Nanobody design against a Bacillaceae helix-turn-helix transcriptional regulator

Target sequence: MTNETFKLIRLYTGLSQQGFAEKINVGKATVSMIEGGKRPITDNVKSKLASHFDLTDDFFVYLEKMKSISHINNTIK

Starting nanobody: QVQLQESGGGLVQAGGSLRLSCAASGSNLSLRAMGWYRQAPGKEREFVAGINSAGSTKYADSVKGRFTISRDNAKNTVYLQMNSLKPEDTAVYYCAVADIPFFNLRVDRESNYGYWGQGTQVTVSS

A model of the two together, with the target as the first chain:
């Protein structure tokens, strides 16, 4: 999982960095540093994501589709 | 806010059936996971069944093959059909709705549910 994918998950939940940190039980600083590319996604953070989200192949296919839609929407700018 | 009202509980003999309903108001639930939990006297509340917004379901092992969860998004309602009831199914049954509208939440994780009904009693006599 990339740091970009981590941020995309949070954005599609509609949660702030603080709200997402609370939901998966990590520090807000951990979320902000991962999303800023300053800290890698550890196995501990992946485990906490998996305790709340079904991190299946279908889920990642969905995320890739949403990224494609977002790129299409941004090309008009 | 989401408000939840369970109905359909009652007294039934072992081997019988009941259908629980949970109607929601205050929000469109079509994007939210929904679930049923139960709590018997002196026990911790336990997962029974859950359904995500895409219709994928999960069941506790103790109820598989006997219980069926379904949803009617037009009525903002989730159902639990309970067949082949046993005395050990006796509990207060709670309807629950996910705290965020995200299709890929685990439905068997209690901390994913932010809204809870008051519960309906199911009593199965031998």
């Amino acid at each position: 999982m990339t740091n970009e994918t981590f941020k995309l998950i949070r954005l599609y939940t509609g949660l702030s960095q603080q709200g997402f940190a609370e939901k998966i039980n990590v520090g807000k600083a951990t979320v902000s540093m991962i999303e800023g590319g300053k800290r890698p996604i550890t196995d501990n953070v992946k485990s906490k994501l998996a305790s709340h989200f079904d991190l299946t192949d279908d889920f990642f296919v969905y995320l890739e589709k949403m990224k494609s839609i977002s790129h299409i929407n941004n090309t008009i700018k | 806010q989401v408000q939840l009202q369970e109905s359909g509980g009652g007294l039934v003999q072992a081997g019988g059936s009941l259908r629980l309903s949970c109607a929601a108001s205050g929000s469109n639930l079509s994007l939210r996971a929904m679930g049923w939990y139960r709590q018997a006297p002196g026990k911790e509340r336990e997962f029974v069944a859950g359904i995500n917004s895409a219709g994928s379901t999960k069941y506790a092992d103790s109820v598989k093959g006997r219980f069926t969860i379904s949803r009617d998004n037009a009525k903002n309602t989730v159902y639990l059909q309970m067949n082949s009831l046993k005395p050990e199914d006796t509990a207060v049954y709670y309807c629950a709705v996910a705290d965020i509208p995200f299709f890929n939440l685990r439905v068997d994780r209690e901390s994913n549910y932010g809204y809870w009904g008051q519960g309906t009693q199911v009593t199965v006599s031998s």

The site on this regulator includes helical residues Tyr12, Thr13, Lys23, Ala50 to His52, Phe59 and Tyr62, and loop residues Leu15, Phe53 and Asp54. The starting nanobody reaches it through residues 99 to 112 of its CDR3 loop. Numbering is sequential along each chain and follows no antibody scheme. All structures and binding effects here are inferred by computation, and none has been measured.

1. What does Leu105Arg + Arg106Ser do to the starting nanobody? Prediction: The pair is expected to hurt and is dropped. Binder Leu105 rests on target Phe53, while binder Arg106 lies along target Ser51 to Asp54 and hydrogen-bonds to the backbones of Ala50 and His52. The variant has no reliable modelled pose. Placing a charge beside an aromatic ring or removing arginine's long reach could each be responsible.

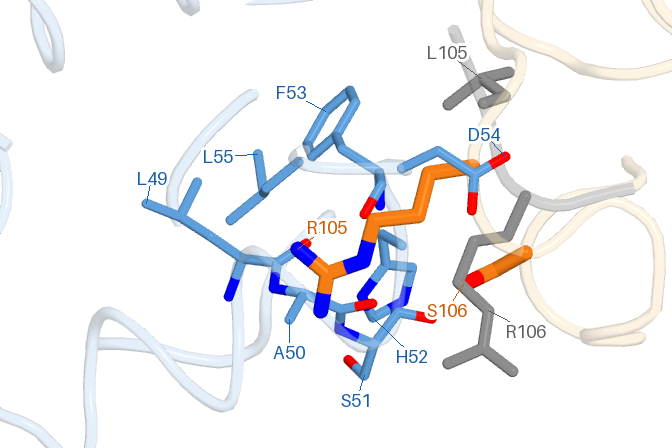
Leu105Arg + Arg106Ser laid onto the earlier pose near target Ala50 to Asp54, with old side chains gray, new ones orange and target residues blue. These views use one predicted model apiece and draw its polar contacts as dashes; the text follows the consensus of the predictions, so the two can differ.

2. How does Phe102Leu fare? Prediction: It is predicted to impair binding, so phenylalanine stays. The binder's ring sits in a largely aromatic patch formed by target Tyr12, Thr13, Phe53 and Phe59. With leucine, the nanobody cannot be placed confidently, which suggests that being hydrophobic is not enough here.

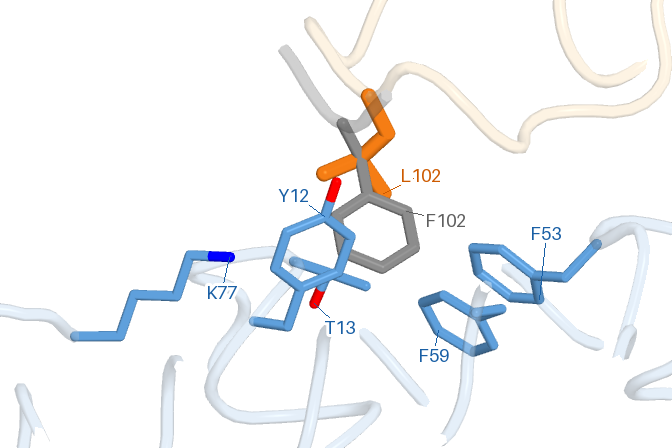
Phe102Leu among target Tyr12, Thr13, Phe53 and Phe59.

3. What follows from Leu105Gly? Prediction: The variant is a poorer predicted binder and is set aside. Glycine removes the side chain that touches target Phe53, and no dependable pose emerges. Lost packing and a more flexible loop are both plausible causes.

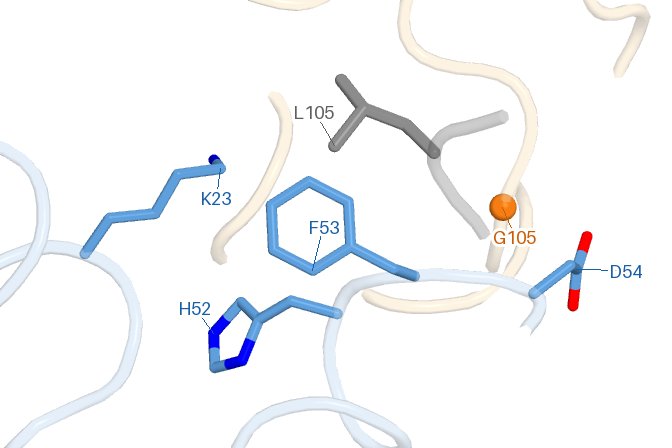
Leu105Gly laid onto the earlier pose beside target Lys23, His52, Phe53 and Asp54.

4. What is the effect of Arg109Lys? Prediction: It is predicted to be tolerated, with essentially no change, and the starting design stays. Binder Arg109 touches target Ser51 and hydrogen-bonds to its backbone. Lysine gives up that bond but lies against both Ser51 and His52, perhaps an even trade.

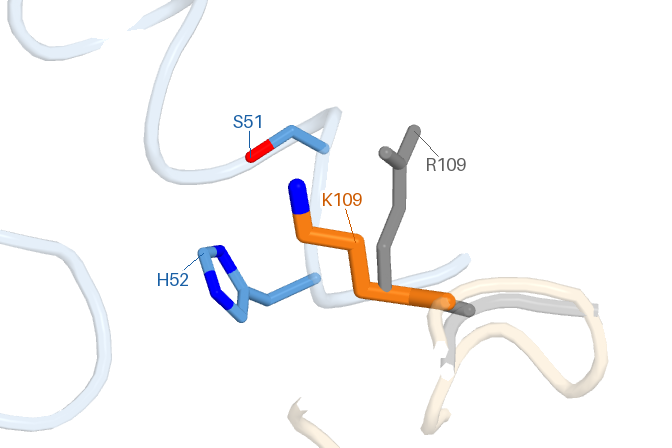
Arg109Lys beside target Ser51 and His52.

5. How does Arg109Asn compare with the starting design? Prediction: It is predicted to bind better and becomes the best design so far. Asparagine keeps the hydrogen bond to the backbone of target Ser51 without arginine's packing there. A short amide may make that bond at less cost in flexibility, though the contacts alone do not explain the gain.

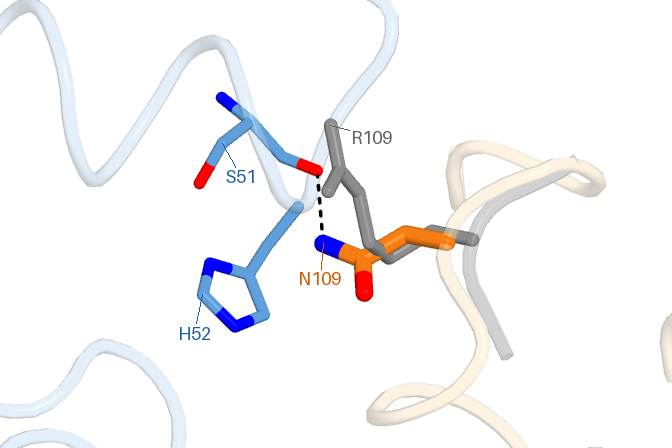
Arg109Asn beside target Ser51 and His52.

6. With Asn109 in place, what does Leu105Tyr do? Prediction: It is expected to hurt this design, so leucine remains. Leucine's contact with target Phe53 gives way to an uncertain pose. The larger tyrosine may be hard to accommodate among its present neighbours in the loop.

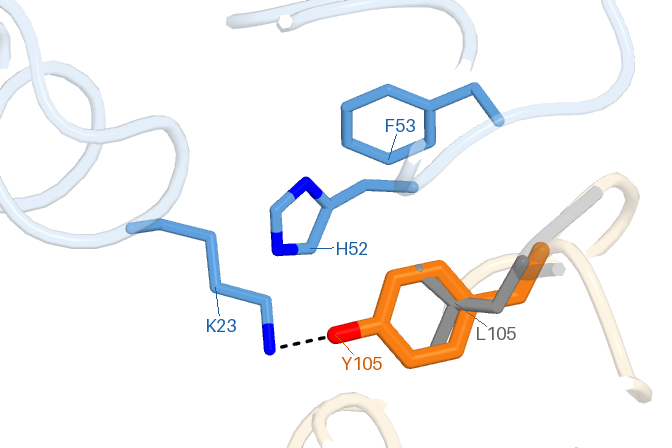
Leu105Tyr near target Lys23, His52 and Phe53.

7. What happens with Ile100Phe? Prediction: The variant is predicted to bind far worse and is discarded. Binder Ile100 nestles against target Thr13, Leu15 and Lys23, whereas the phenylalanine version finds no convincing placement. This spot probably suits a compact branched side chain better than a broad ring.

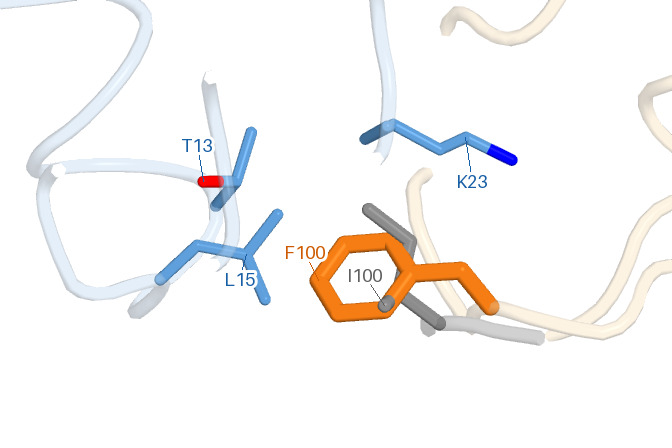
Ile100Phe against target Thr13, Leu15 and Lys23.

8. How does Asn104Trp fare? Prediction: It is predicted to improve binding and is carried forward. Binder Asn104 touches target Phe59 and pairs backbone to backbone with target Asp54. Tryptophan keeps both interactions, gives up a further hydrogen bond to the Asp54 backbone, and reaches target Tyr62. Meanwhile, binder Phe103 leaves Phe59 and Tyr62, and binder Arg106 loses a salt bridge with Asp54. The indole seems to cover this aromatic surface well enough to outweigh those losses.

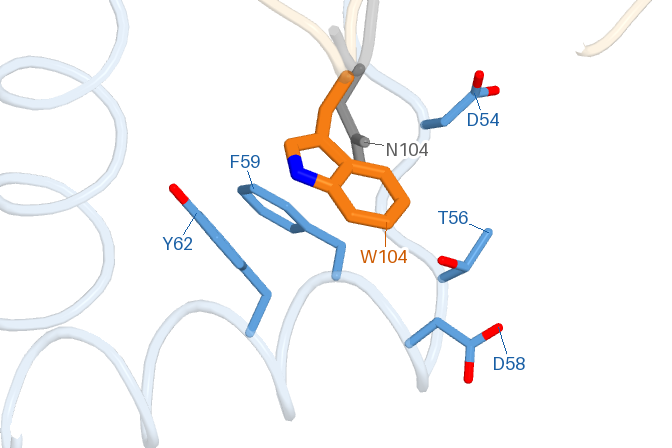
Asn104Trp with target Asp54, Asp58, Phe59 and Tyr62.

9. What comes of Asp99Asn + Trp104Phe? Prediction: The result is a poorer predicted binder than the best design so far, and neither mutation is kept. Binder Asp99's salt bridge with target Lys23 becomes a hydrogen bond. Binder Phe104 retains the backbone pairing with target Asp54 and the packing against Phe59 and Tyr62, and also touches Asp58. The lost charge is a plausible cause, but the smaller ring may contribute.

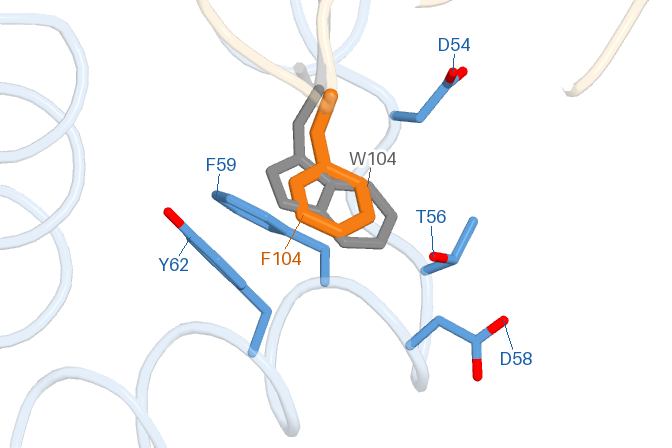
Trp104Phe with target Asp54, Asp58, Phe59 and Tyr62.

10. What is the effect of Phe102Trp? Prediction: It is predicted to be highly damaging and is rejected. Tryptophan meets the same target residues as phenylalanine: Tyr12, Thr13, Phe53 and Phe59. Binder Arg106 regains its salt bridge with target Asp54, while binder Ile100 loses touch with target Leu15. These shifts hardly explain so large a drop, although extra bulk may strain the loop.

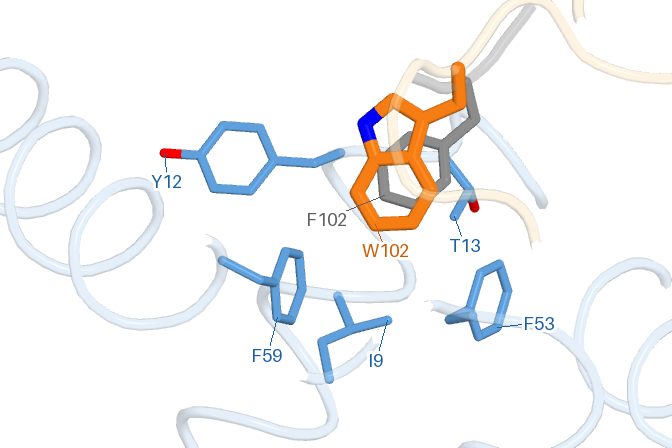
Phe102Trp among target Ile9, Tyr12, Thr13, Phe53 and Phe59.

11. What does Asn112Phe do? Prediction: It is expected to hurt greatly, so asparagine stays. Binder Asn112 hydrogen-bonds to target Lys23 and the backbone of His52, and also leans on His52. Phenylalanine's side chain cannot form such bonds, and the variant lacks a trustworthy pose. The position appears to need a suitably sized polar group.

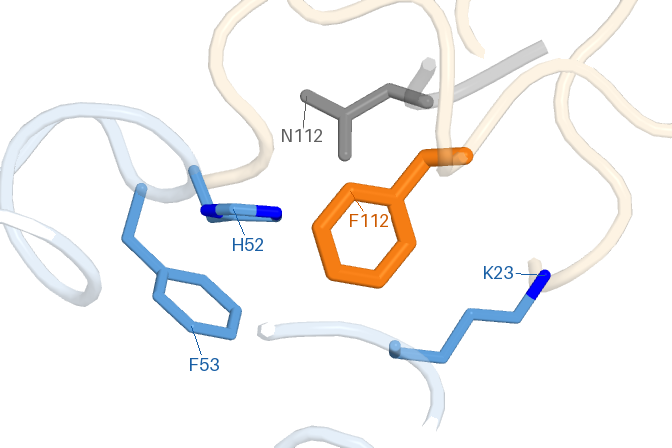
Asn112Phe near target Lys23, His52 and Phe53.

12. How does Phe102Leu + Arg106Tyr fare? Prediction: The pair is predicted to impair binding severely and is dropped. It alters both the binder's ring in the target's Tyr12 patch and the arginine running along target Ala50 to Asp54, leaving no reliable pose. Phe102Leu is unfavorable alone in round 2, but the share due to Arg106Tyr is not isolated.

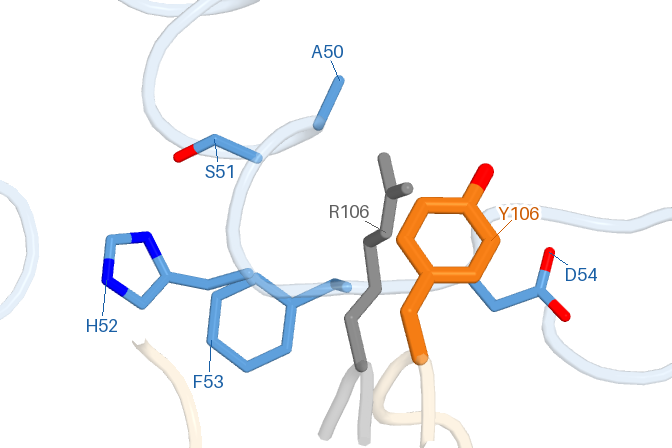
Arg106Tyr alongside target Ala50 to Asp54.

13. What follows from Ile100Asp + Asn112Ser? Prediction: This variant is predicted to bind much worse and is not kept. Its placement is uncertain. Aspartate puts a charge where the binder's isoleucine meets target Thr13 and Leu15, and serine may be too short to reproduce asparagine's bonds to target Lys23 and His52. Either change could account for the loss.

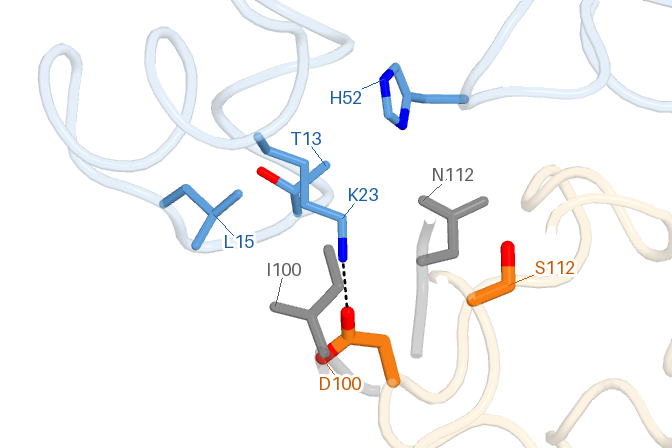
Ile100Asp + Asn112Ser with target Thr13, Leu15, Lys23 and His52.

14. What happens with Phe102Ile + Leu105Tyr? Prediction: The pair is predicted to bind far better and gives the best design so far. Binder Ile102 keeps target Tyr12, Thr13 and Phe53 but releases Phe59. Binder Tyr105 rests on Phe53, as leucine does, and adds a hydrogen bond to target Lys23. The backbones of binder Phe103 and Trp104 now bond to target Tyr12, and Trp104 also packs against it. In exchange, binder Ile100 and Asn112 lose Lys23, and binder Lys58 in CDR2 loses a salt bridge with target Asp54. Since Leu105Tyr is unfavorable in round 6, its value seems to depend on its neighbours, possibly Ile102 or Trp104. Neither mutation can take the credit alone.

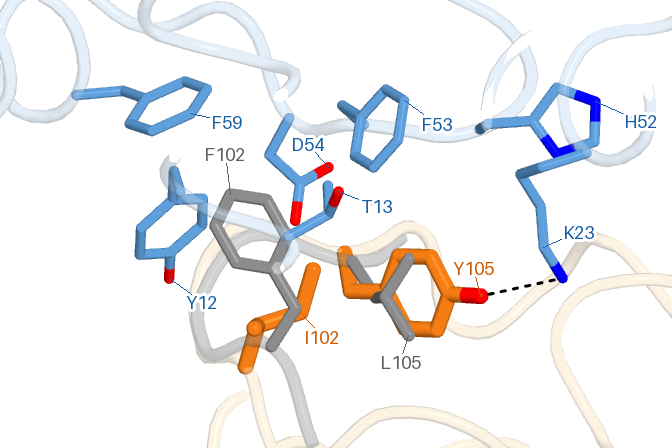
Phe102Ile + Leu105Tyr with target Tyr12, Thr13, Lys23, Phe53 and Phe59.

15. What is the effect of Ser111Glu? Prediction: It is predicted to be damaging, and serine remains. Glutamate preserves this position's backbone hydrogen bond to target Lys23 and adds bonds to target Asn25 and His52. Binder Phe103 gains contact with target Tyr62, and binder Trp104 with target Ile9 and Thr13. However, target Tyr12 loses its packing with Ile102 and its bonds to the backbones of Phe103 and Trp104, which may matter more than the additions.

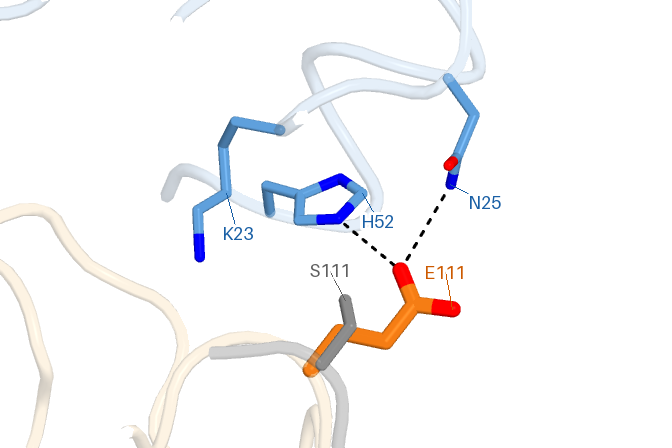
Ser111Glu near target Lys23, Asn25 and His52.

16. What does Tyr105Asn do? Prediction: It yields a far poorer predicted binder, so tyrosine is retained. The binder's tyrosine bonds to target Lys23 while resting on Phe53, but asparagine only grazes His52, Phe53 and Asp54. The backbone bond from binder Trp104 to target Tyr12 also disappears. The short amide probably lacks the reach and surface to replace the ring.

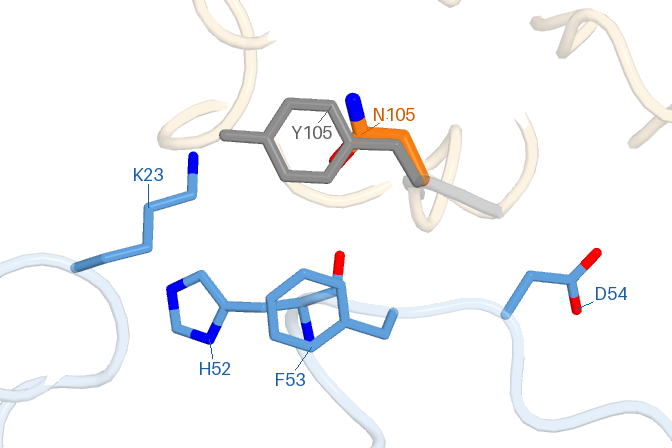
Tyr105Asn near target Lys23, His52, Phe53 and Asp54.

17. How does Phe103Gln fare? Prediction: It is predicted to be advantageous and is kept. Both residues hydrogen-bond to target Tyr12 through the binder's backbone, so the contacts do not explain the gain. With the ring no longer packed against the target, a polar side chain may simply suit the position better.

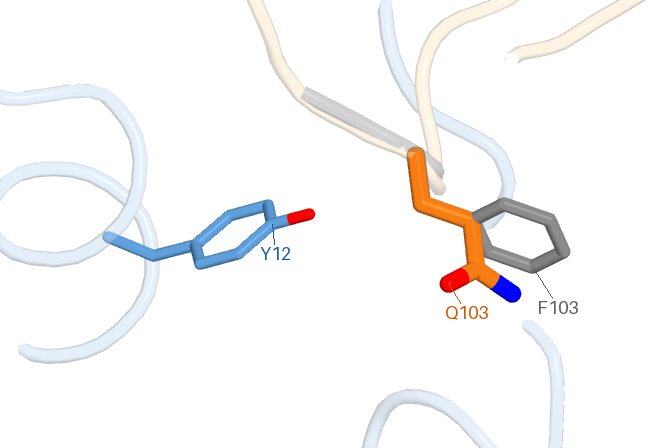
Phe103Gln beside target Tyr12.

The best design overall carries Phe102Ile + Phe103Gln + Asn104Trp + Leu105Tyr + Arg109Asn. It is predicted to bind far better than the starting nanobody, with a confidently modelled interface.

Final nanobody: QVQLQESGGGLVQAGGSLRLSCAASGSNLSLRAMGWYRQAPGKEREFVAGINSAGSTKYADSVKGRFTISRDNAKNTVYLQMNSLKPEDTAVYYCAVADIPIQWYRVDNESNYGYWGQGTQVTVSS

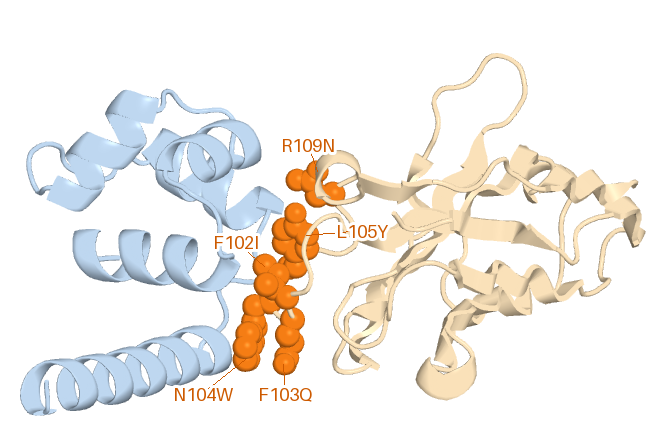
The whole final complex, with the target pale blue, the binder pale orange and side chains that differ from the start shown as orange spheres.

Against this target, the predictions favor a CDR3 with a closely fitted hydrophobic centre. Binder Ile100 covers target Thr13 and Leu15, and binder Trp104 spans target Tyr12, Phe59 and Tyr62. Binder Ile102 and Tyr105 are favored together, both meeting target Phe53 while the tyrosine bonds to target Lys23. Position 103 then contributes through its backbone and can be polar.

Around that centre, the favored design pairs binder Asp99 with target Lys23, and binder Lys58 and Arg106 with target Asp54. Arg106, Asn109 and Asn112 hydrogen-bond to the target backbone from Ala50 to His52, and serine is preferred to glutamate at 111. The predictions argue against phenylalanine at 100 or 112, leucine or tryptophan at 102, glycine or asparagine at 105, and new contacts gained at the expense of those with target Tyr12.